An aspartate on a loop, just beyond a short and strongly acidic helix, is the most distinctive residue of this site on a DUF4162 domain-containing protein from unclassified Theionarchaea. The binder is an antibody Fv, numbered sequentially along each chain.

Target: MEEAIRTENVTFLNDITEEDFDIPQISIVSVENRTVRFKVTGSMDDVIKHLSHFEIKDLVSRGVSVEDIFMHYYGD

Starting design: VH: EVKLQESGPGLVAPSQSLSITCTVSGFSLSDYSVNWVRQPPGKGLEWLGMIYPRGPELYNSALKSRLSISKDNSKSQVFLKMNSLQTDDTARYYCARKKKLDGHFAIYYWGQGTSVTVSS VL: DIELTQSPASLAVSLGQRATISCRASKSDSSDGNNFMFWYQQKPGQPPKLLIYLASNRASGVPDRFWGSGSGTDFTLNIHPVEEEDAATYYCQHDAYGGITFGAGTKLEIK

In silico complex, binder last:
Amino acid sequence: MEEAIRTENVTFLNDITEEDFDIPQISIVSVENRTVRFKVTGSMDDVIKHLSHFEIKDLVSRGVSVEDIFMHYYGD
Amino acid sequence: EVKLQESGPGLVAPSQSLSITCTVSGFSLSDYSVNWVRQPPGKGLEWLGMIYPRGPELYNSALKSRLSISKDNSKSQVFLKMNSLQTDDTARYYCARKKKLDGHFAIYYWGQGTSVTVSS
Amino acid sequence: DIELTQSPASLAVSLGQRATISCRASKSDSSDGNNFMFWYQQKPGQPPKLLIYLASNRASGVPDRFWGSGSGTDFTLNIHPVEEEDAATYYCQHDAYGGITFGAGTKLEIK
């Protein structure tokens, strides 16, 4: 369950393109201006190495909290 | 119309450097990667490397120490440099661009290639 | 780095028969993702032409007699029925973090 919901959110200092991140180790959720949101489906080490080629402003790794699971299950 | 055209020296002496220019039209180098592929006479395809739209480069690990890829977006040109040539670097050199297919990219557009012979 | 092993290196097939070409990757880069395997046709004096993308999808204008299959590490290109114009060399290609790898190629001849 945790892996299926986990997303990464990376914001870059410069504009990016979808092709910059078309690699097998990630599944892109969205690319908006300078931010890519994706799920890691392969080696995190390979993903980090790929990201290191770009100038990064911020990286946010988000898992599912107990509150999020509770709201999903009981909120509907 | 998407076009790529390679231009190179034709004949190069061993131990010298190779420089090939890929001139593109019909698209912006700020939007698409460009890949370099070579093919020795009568042999298979060998990927040399690529340059991402934002400028990161990736190289065939076996050749990385001898290769350099760069570009000038304003001139619509991509450059391949290979040092320390040997006779087995004799090949046809292609540049190629990917096309987006079902949310992913595949090499689709090819130049005609330029023939390079490394000989004394 | 992923190595691709194509087999056979060459084959001769009678018109109307089936040609089957195998490509084996030394490892899989994805646990549950897309299969980043591609197939190209190359005739003498021409650049390669994309036939199959993402293991099983035909590129635009590619006849139905070409189809790809497989997942993980084992992939195939099938041609049935084989026609004279199919005489060519066929390459598999993998797209991964570390770059692009081509198989060594399979030469198809028509008997």

All structures and binding effects here are computed, and none has been tested experimentally.

That aspartate is target Asp22, initially hydrogen-bonded to heavy His104 and the backbone of heavy Phe105. On the target's helix, Glu18 pairs with heavy Lys100, Glu19 bonds to heavy Ser33, and Asp20 meets heavy CDR-H2. Light Tyr97 rests on a second target helix bearing Asp46 and His50. Each round is built on and compared with the reference, the best design so far.

In round 1, heavy Tyr52→Thr with heavy Phe105→Leu is expected to weaken binding greatly. In the reference, heavy Tyr52 lies against target Asp20 and His50, and heavy Phe105 covers target Glu18, Glu19 and Asp22. The variant cannot be placed reliably, so lost packing from the smaller side chains is only an inference.

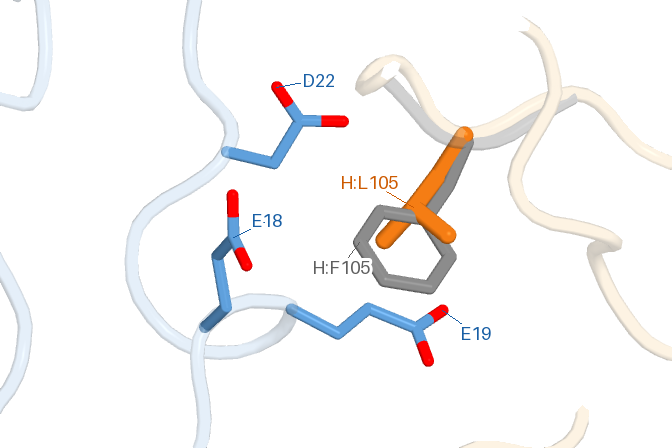
Heavy Phe105→Leu, overlaid on the reference pose near target Glu18, Glu19 and Asp22, with the old side chain gray, the new one orange and target residues blue. The close-ups each come from a single predicted structure, whose polar contacts are dashed; a bond that most other predictions lack is treated as absent in the text.

Round 2's variant, heavy Tyr52→Glu with light Tyr97→Phe, shows a large loss in predicted affinity. Its binding geometry is uncertain. Phenylalanine keeps the ring that meets target Asp46, Lys49 and His50, whereas glutamate would bring negative charge toward target Asp20, making it the likelier culprit.

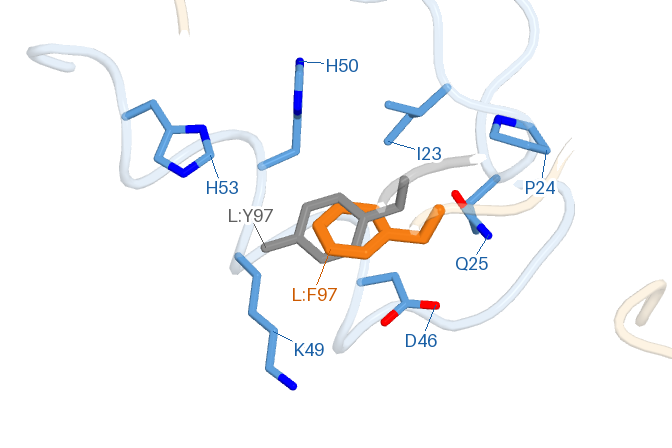
Light Tyr97→Phe beside target Asp46, Lys49 and His50.

As far as modeled binding goes, round 3's heavy Arg54→Asn with light Tyr97→Trp is highly beneficial. Asparagine gives up target Asp15 and Ile16 but adds a side-chain hydrogen bond to target Asp20. Tryptophan keeps the tyrosine's packing, reaches target Ile23 and hydrogen-bonds to target His50, suggesting room for a larger ring. Elsewhere, target Asp22 trades its bonds to heavy His104 and Phe105 for a salt bridge with heavy Lys98. Either substitution could drive the gain, and both enter the reference.

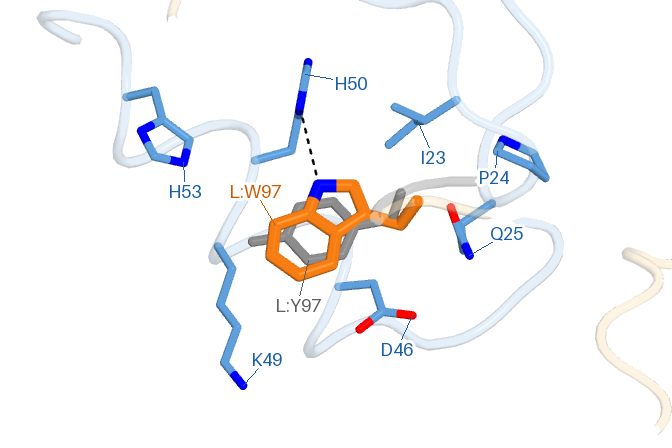
Light Tyr97→Trp among target Ile23, Asp46, Lys49 and His50.

In round 4, the predicted consequence of heavy Pro53→Tyr and heavy Pro56→Leu is much weaker binding. The first proline sits against target Glu19 and Asp20, the second against target His53 and Phe54. No dependable pose emerges, but proline restricts the backbone, so replacing both may loosen CDR-H2.

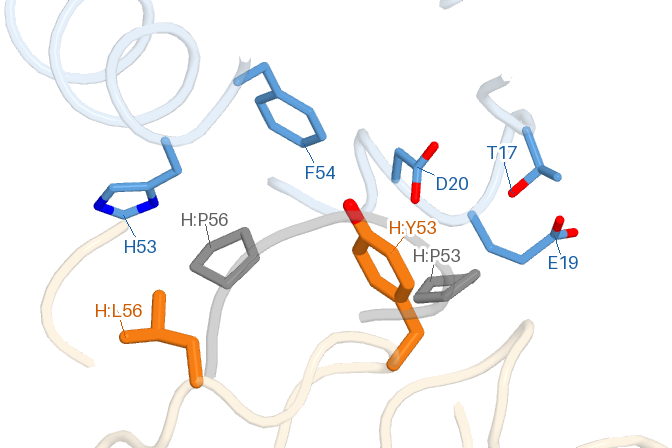
Heavy Pro53→Tyr and Pro56→Leu with target Glu19, Asp20, His53 and Phe54.

Round 5 combines heavy Tyr52→Ser, heavy Phe105→Ala, light Asp32→His and light Ala96→Gly, and is expected to weaken binding sharply. In the reference, light Asp32 contacts target Thr41 and light Ala96 grazes target Pro24. Stripping the heavy-chain rings from the acidic patch seems the greater disruption, though the modeled complex is too uncertain to confirm this.

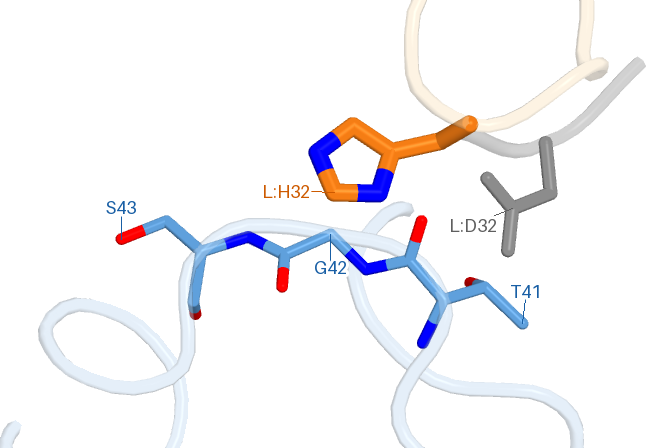
Light Asp32→His, overlaid on the reference pose near target Thr41, Gly42 and Ser43.

Assessed against the target, round 6's heavy Ser33→Arg with heavy Tyr52→Asp gives a large computed loss in affinity. Arginine stays in contact with target Glu19, the serine's partner, and adds a salt bridge to target Asp22. Aspartate, however, abandons the tyrosine's packing and sets a like charge beside target Asp20, which plausibly outweighs the new bridge.

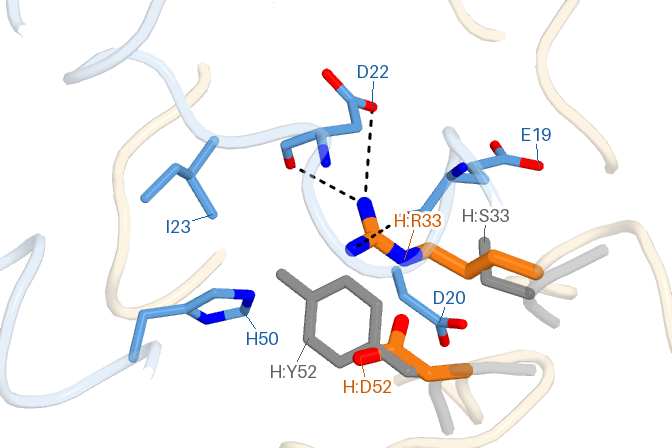
Heavy Ser33→Arg and Tyr52→Asp with target Glu19, Asp20, Asp22 and His50.

For predicted binding, round 7's heavy Tyr52→Glu with light Asp29→Ser is strongly detrimental. Light Asp29 only brushes target Gln25, so suspicion again falls on an acid replacing the ring next to target Asp20. There is no trustworthy pose to check this against.

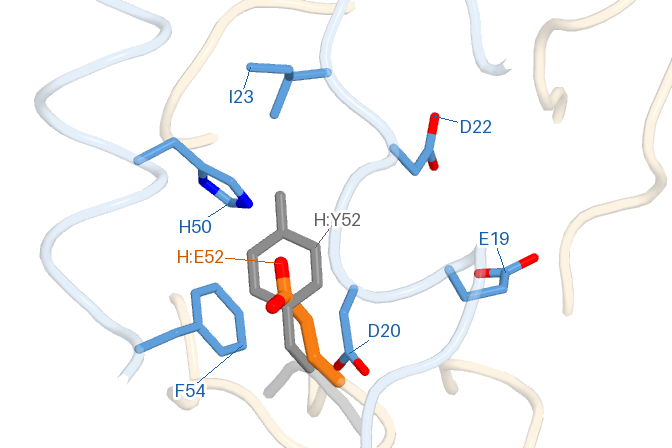
Heavy Tyr52→Glu near target Asp20, Asp22 and His50.

Round 8 makes heavy Tyr32→Lys, heavy Ser33→Asp, heavy Tyr52→Asn and light Phe36→Ser, with the modeled consequence of greatly weakened binding. The variant's placement is unresolved. Aspartate would face target Glu19 where serine offers a hydrogen bond, and the rings covering target Asp20, His50 and Pro24 disappear, so repulsion and lost packing may both contribute.

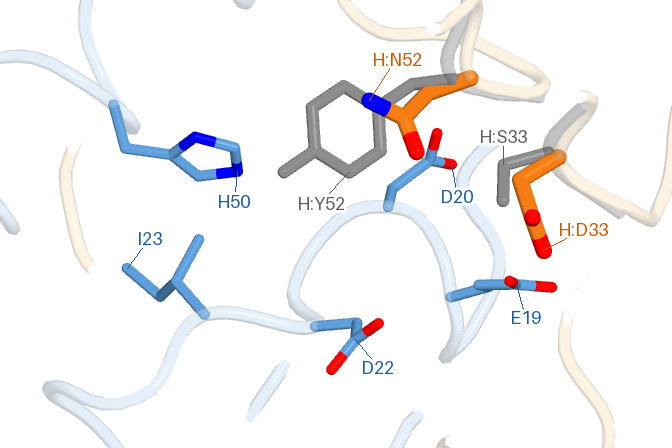
Heavy Tyr52→Asn and Ser33→Asp, overlaid on the reference pose near target Glu19, Asp20 and His50.

In round 9, heavy Asn54→Tyr, heavy Pro56→Ala, heavy Lys100→Tyr and light Phe36→Val are expected to weaken binding severely. They remove side chains that hydrogen-bond to target Asp20, form a salt bridge with target Glu18, and rest on target His53, Phe54 and Pro24. With no convincing complex to inspect, the damage cannot be apportioned.

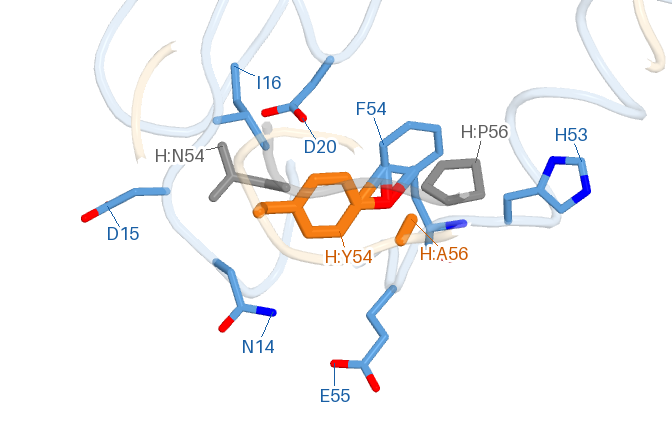
Heavy Asn54→Tyr and Pro56→Ala with target Asp15, Asp20, His53 and Phe54.

Round 10's variant, heavy Tyr52→Arg, heavy Asn54→Arg, light Phe36→Leu and light Ala96→Ser, shows a gain in predicted affinity. Heavy Arg52 preserves the packing against target Asp20 and His50 and adds a hydrogen bond to the backbone of target Asp22. Its length and positive charge seem well suited to this acidic surface. Heavy Arg54 regains target Asp15 but loses the asparagine's side-chain bond, while the light-chain contacts with target Pro24 persist. All four substitutions join the reference, their individual contributions unknown.

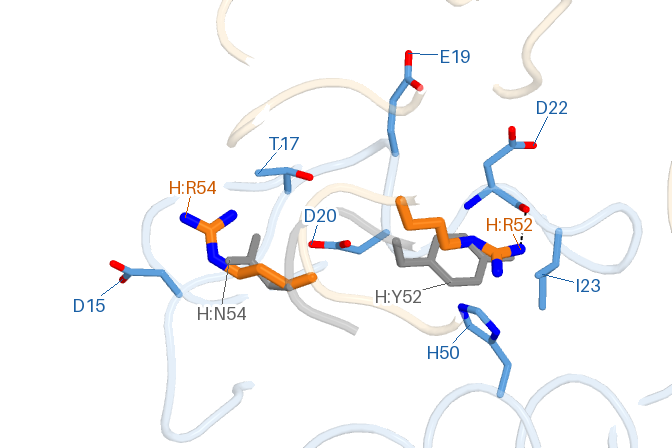
Heavy Asn54→Arg and Tyr52→Arg with target Asp15, Asp20, Asp22 and His50.

As far as computed binding goes, round 11's set of heavy Arg54→His, heavy Gly103→Ser, heavy Phe105→Leu and light Ser31→Trp is very detrimental. Histidine and tryptophan both add contacts, but CDR-H3 loses its grip. The backbone bond from heavy Gly103 to target Ile28 vanishes, as does the bond from heavy His104 to target Ile26, and leucine retains only target Asp22 of the phenylalanine's partners. Glycine may permit a loop shape that fits this target strand.

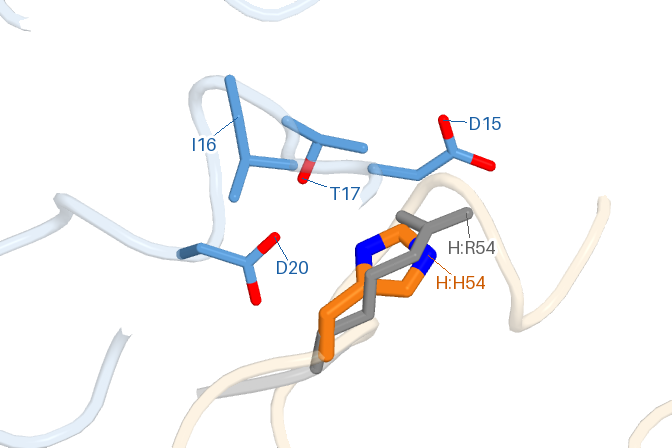
Heavy Arg54→His beside target Asp15, Ile16, Thr17 and Asp20.

In round 12, the expected consequence of heavy Gly55→Asn and heavy Lys100→Tyr is far weaker binding. Tyrosine still lies against target Glu18 and Ile28 but cannot form the salt bridge. Asparagine replaces glycine's backbone bond to target Asp20 with one from its side chain and reaches target Phe54. Heavy Arg52, Pro53 and Arg54 each lose some packing, which suggests a displaced CDR-H2.

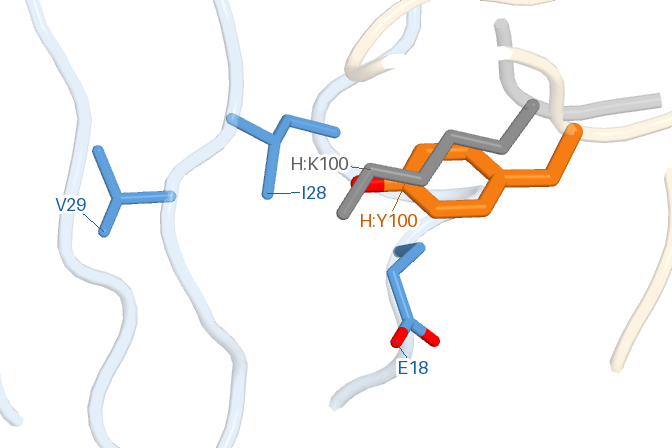
Heavy Lys100→Tyr near target Glu18, Ile28 and Val29.

Round 13 combines heavy Tyr32→Lys, heavy Pro56→Leu, heavy Phe105→Tyr and light Leu36→Ile, and is expected to weaken binding. Lysine gains a salt bridge to target Glu19, tyrosine hydrogen-bonds to target Glu18, and isoleucine stays on target Pro24. However, heavy position 56 leaves target His50, heavy positions 100 and 105 leave target Ile28, and heavy Gly55 loses its bond to target Asp20. The new polar contacts apparently fail to repay those losses.

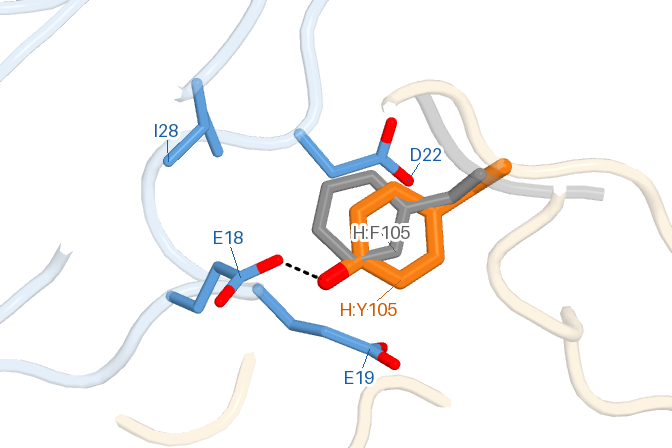
Heavy Phe105→Tyr among target Glu18, Glu19, Asp22 and Ile28.

Assessed against the target, round 14's heavy Leu58→Asp with heavy Lys100→Leu gives a computed gain in affinity. The direct contacts do not explain it: heavy position 58 has no lasting target contact before or after, and leucine merely grazes target Glu18 where lysine forms a salt bridge. A subtle repositioning is possible, since heavy Ser33 and Met50 gain packing on target Glu19 and Asp22 respectively, although light Asp95 also brings a like charge near the latter. Both substitutions pass into the reference.

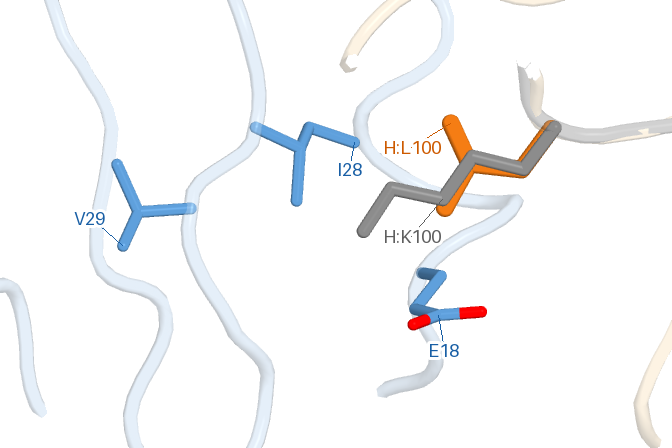
Heavy Lys100→Leu near target Glu18, Ile28 and Val29.

For modeled binding, round 15's heavy Ser33→Ile with heavy Leu100→Arg is strongly detrimental. Arginine forms a salt bridge with target Glu18 and bonds to the backbone of target Ile28 and Val29. Isoleucine lacks the hydroxyl that bonds to target Glu19, and heavy Arg52 loses hold of target Asp20 and Asp22. The branched side chain may crowd the center of the interface.

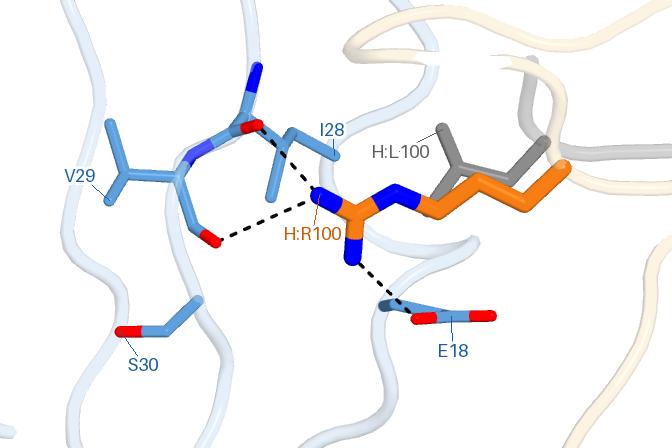
Heavy Leu100→Arg near target Glu18, Ile28, Val29 and Ser30.

In round 16, the predicted consequence of heavy Arg52→Tyr and heavy Leu100→Lys is much weaker binding. Lysine restores the bridge to target Glu18, and tyrosine covers target Asp20 and His50, but the bond to the backbone of target Asp22 is gone. Heavy Ser33 and Gly55 also lose hydrogen bonds to the acidic helix, hinting that arginine supports the surrounding network.

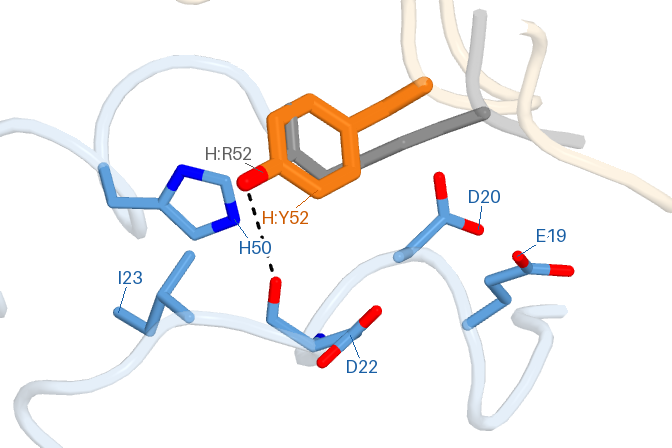
Heavy Arg52→Tyr with target Glu19, Asp20, Asp22 and His50.

The best design overall is the reference from round 14, with a confidently modeled interface and far better predicted binding than the start. It carries heavy Tyr52→Arg, Leu58→Asp and Lys100→Leu, and light Phe36→Leu, Ala96→Ser and Tyr97→Trp.

Final design: VH: EVKLQESGPGLVAPSQSLSITCTVSGFSLSDYSVNWVRQPPGKGLEWLGMIRPRGPEDYNSALKSRLSISKDNSKSQVFLKMNSLQTDDTARYYCARKKLLDGHFAIYYWGQGTSVTVSS VL: DIELTQSPASLAVSLGQRATISCRASKSDSSDGNNLMFWYQQKPGQPPKLLIYLASNRASGVPDRFWGSGSGTDFTLNIHPVEEEDAATYYCQHDSWGGITFGAGTKLEIK

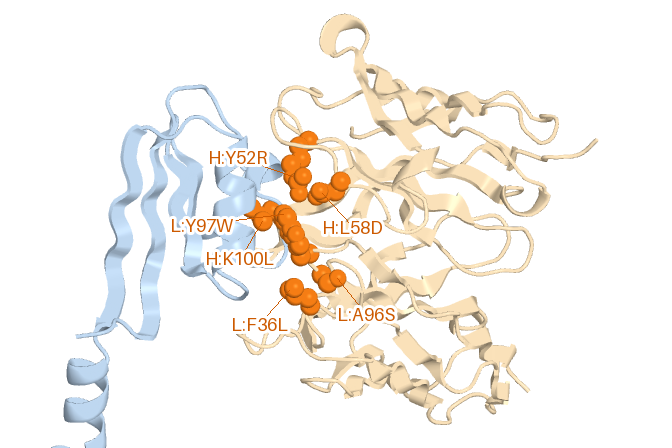
The final complex, with the target pale blue, the binder pale orange and side chains that differ from the start as orange spheres.

No substitution is tested alone, so preferences at single positions remain inferences. The predictions favor a binder centered on target Glu19, Asp20 and Asp22, with a small hydrogen-bonding serine at heavy 33, a long, positive arginine at heavy 52, lysine at heavy 98 and phenylalanine at heavy 105. They favor keeping heavy Pro53, Gly55 and Pro56 to shape CDR-H2, and heavy Gly103 to pair with the backbone of target Ile28. On the light chain, they favor a broad tryptophan at 97 against target Gln25 and Asp46, and accept leucine at 36 on target Pro24.

They disfavor short or acidic side chains at heavy 52, larger ones at heavy 33 and smaller ones at heavy 105. A salt bridge to target Glu18 appears dispensable, and added charge pairs are not expected to compensate for disturbing the central packing and hydrogen bonds.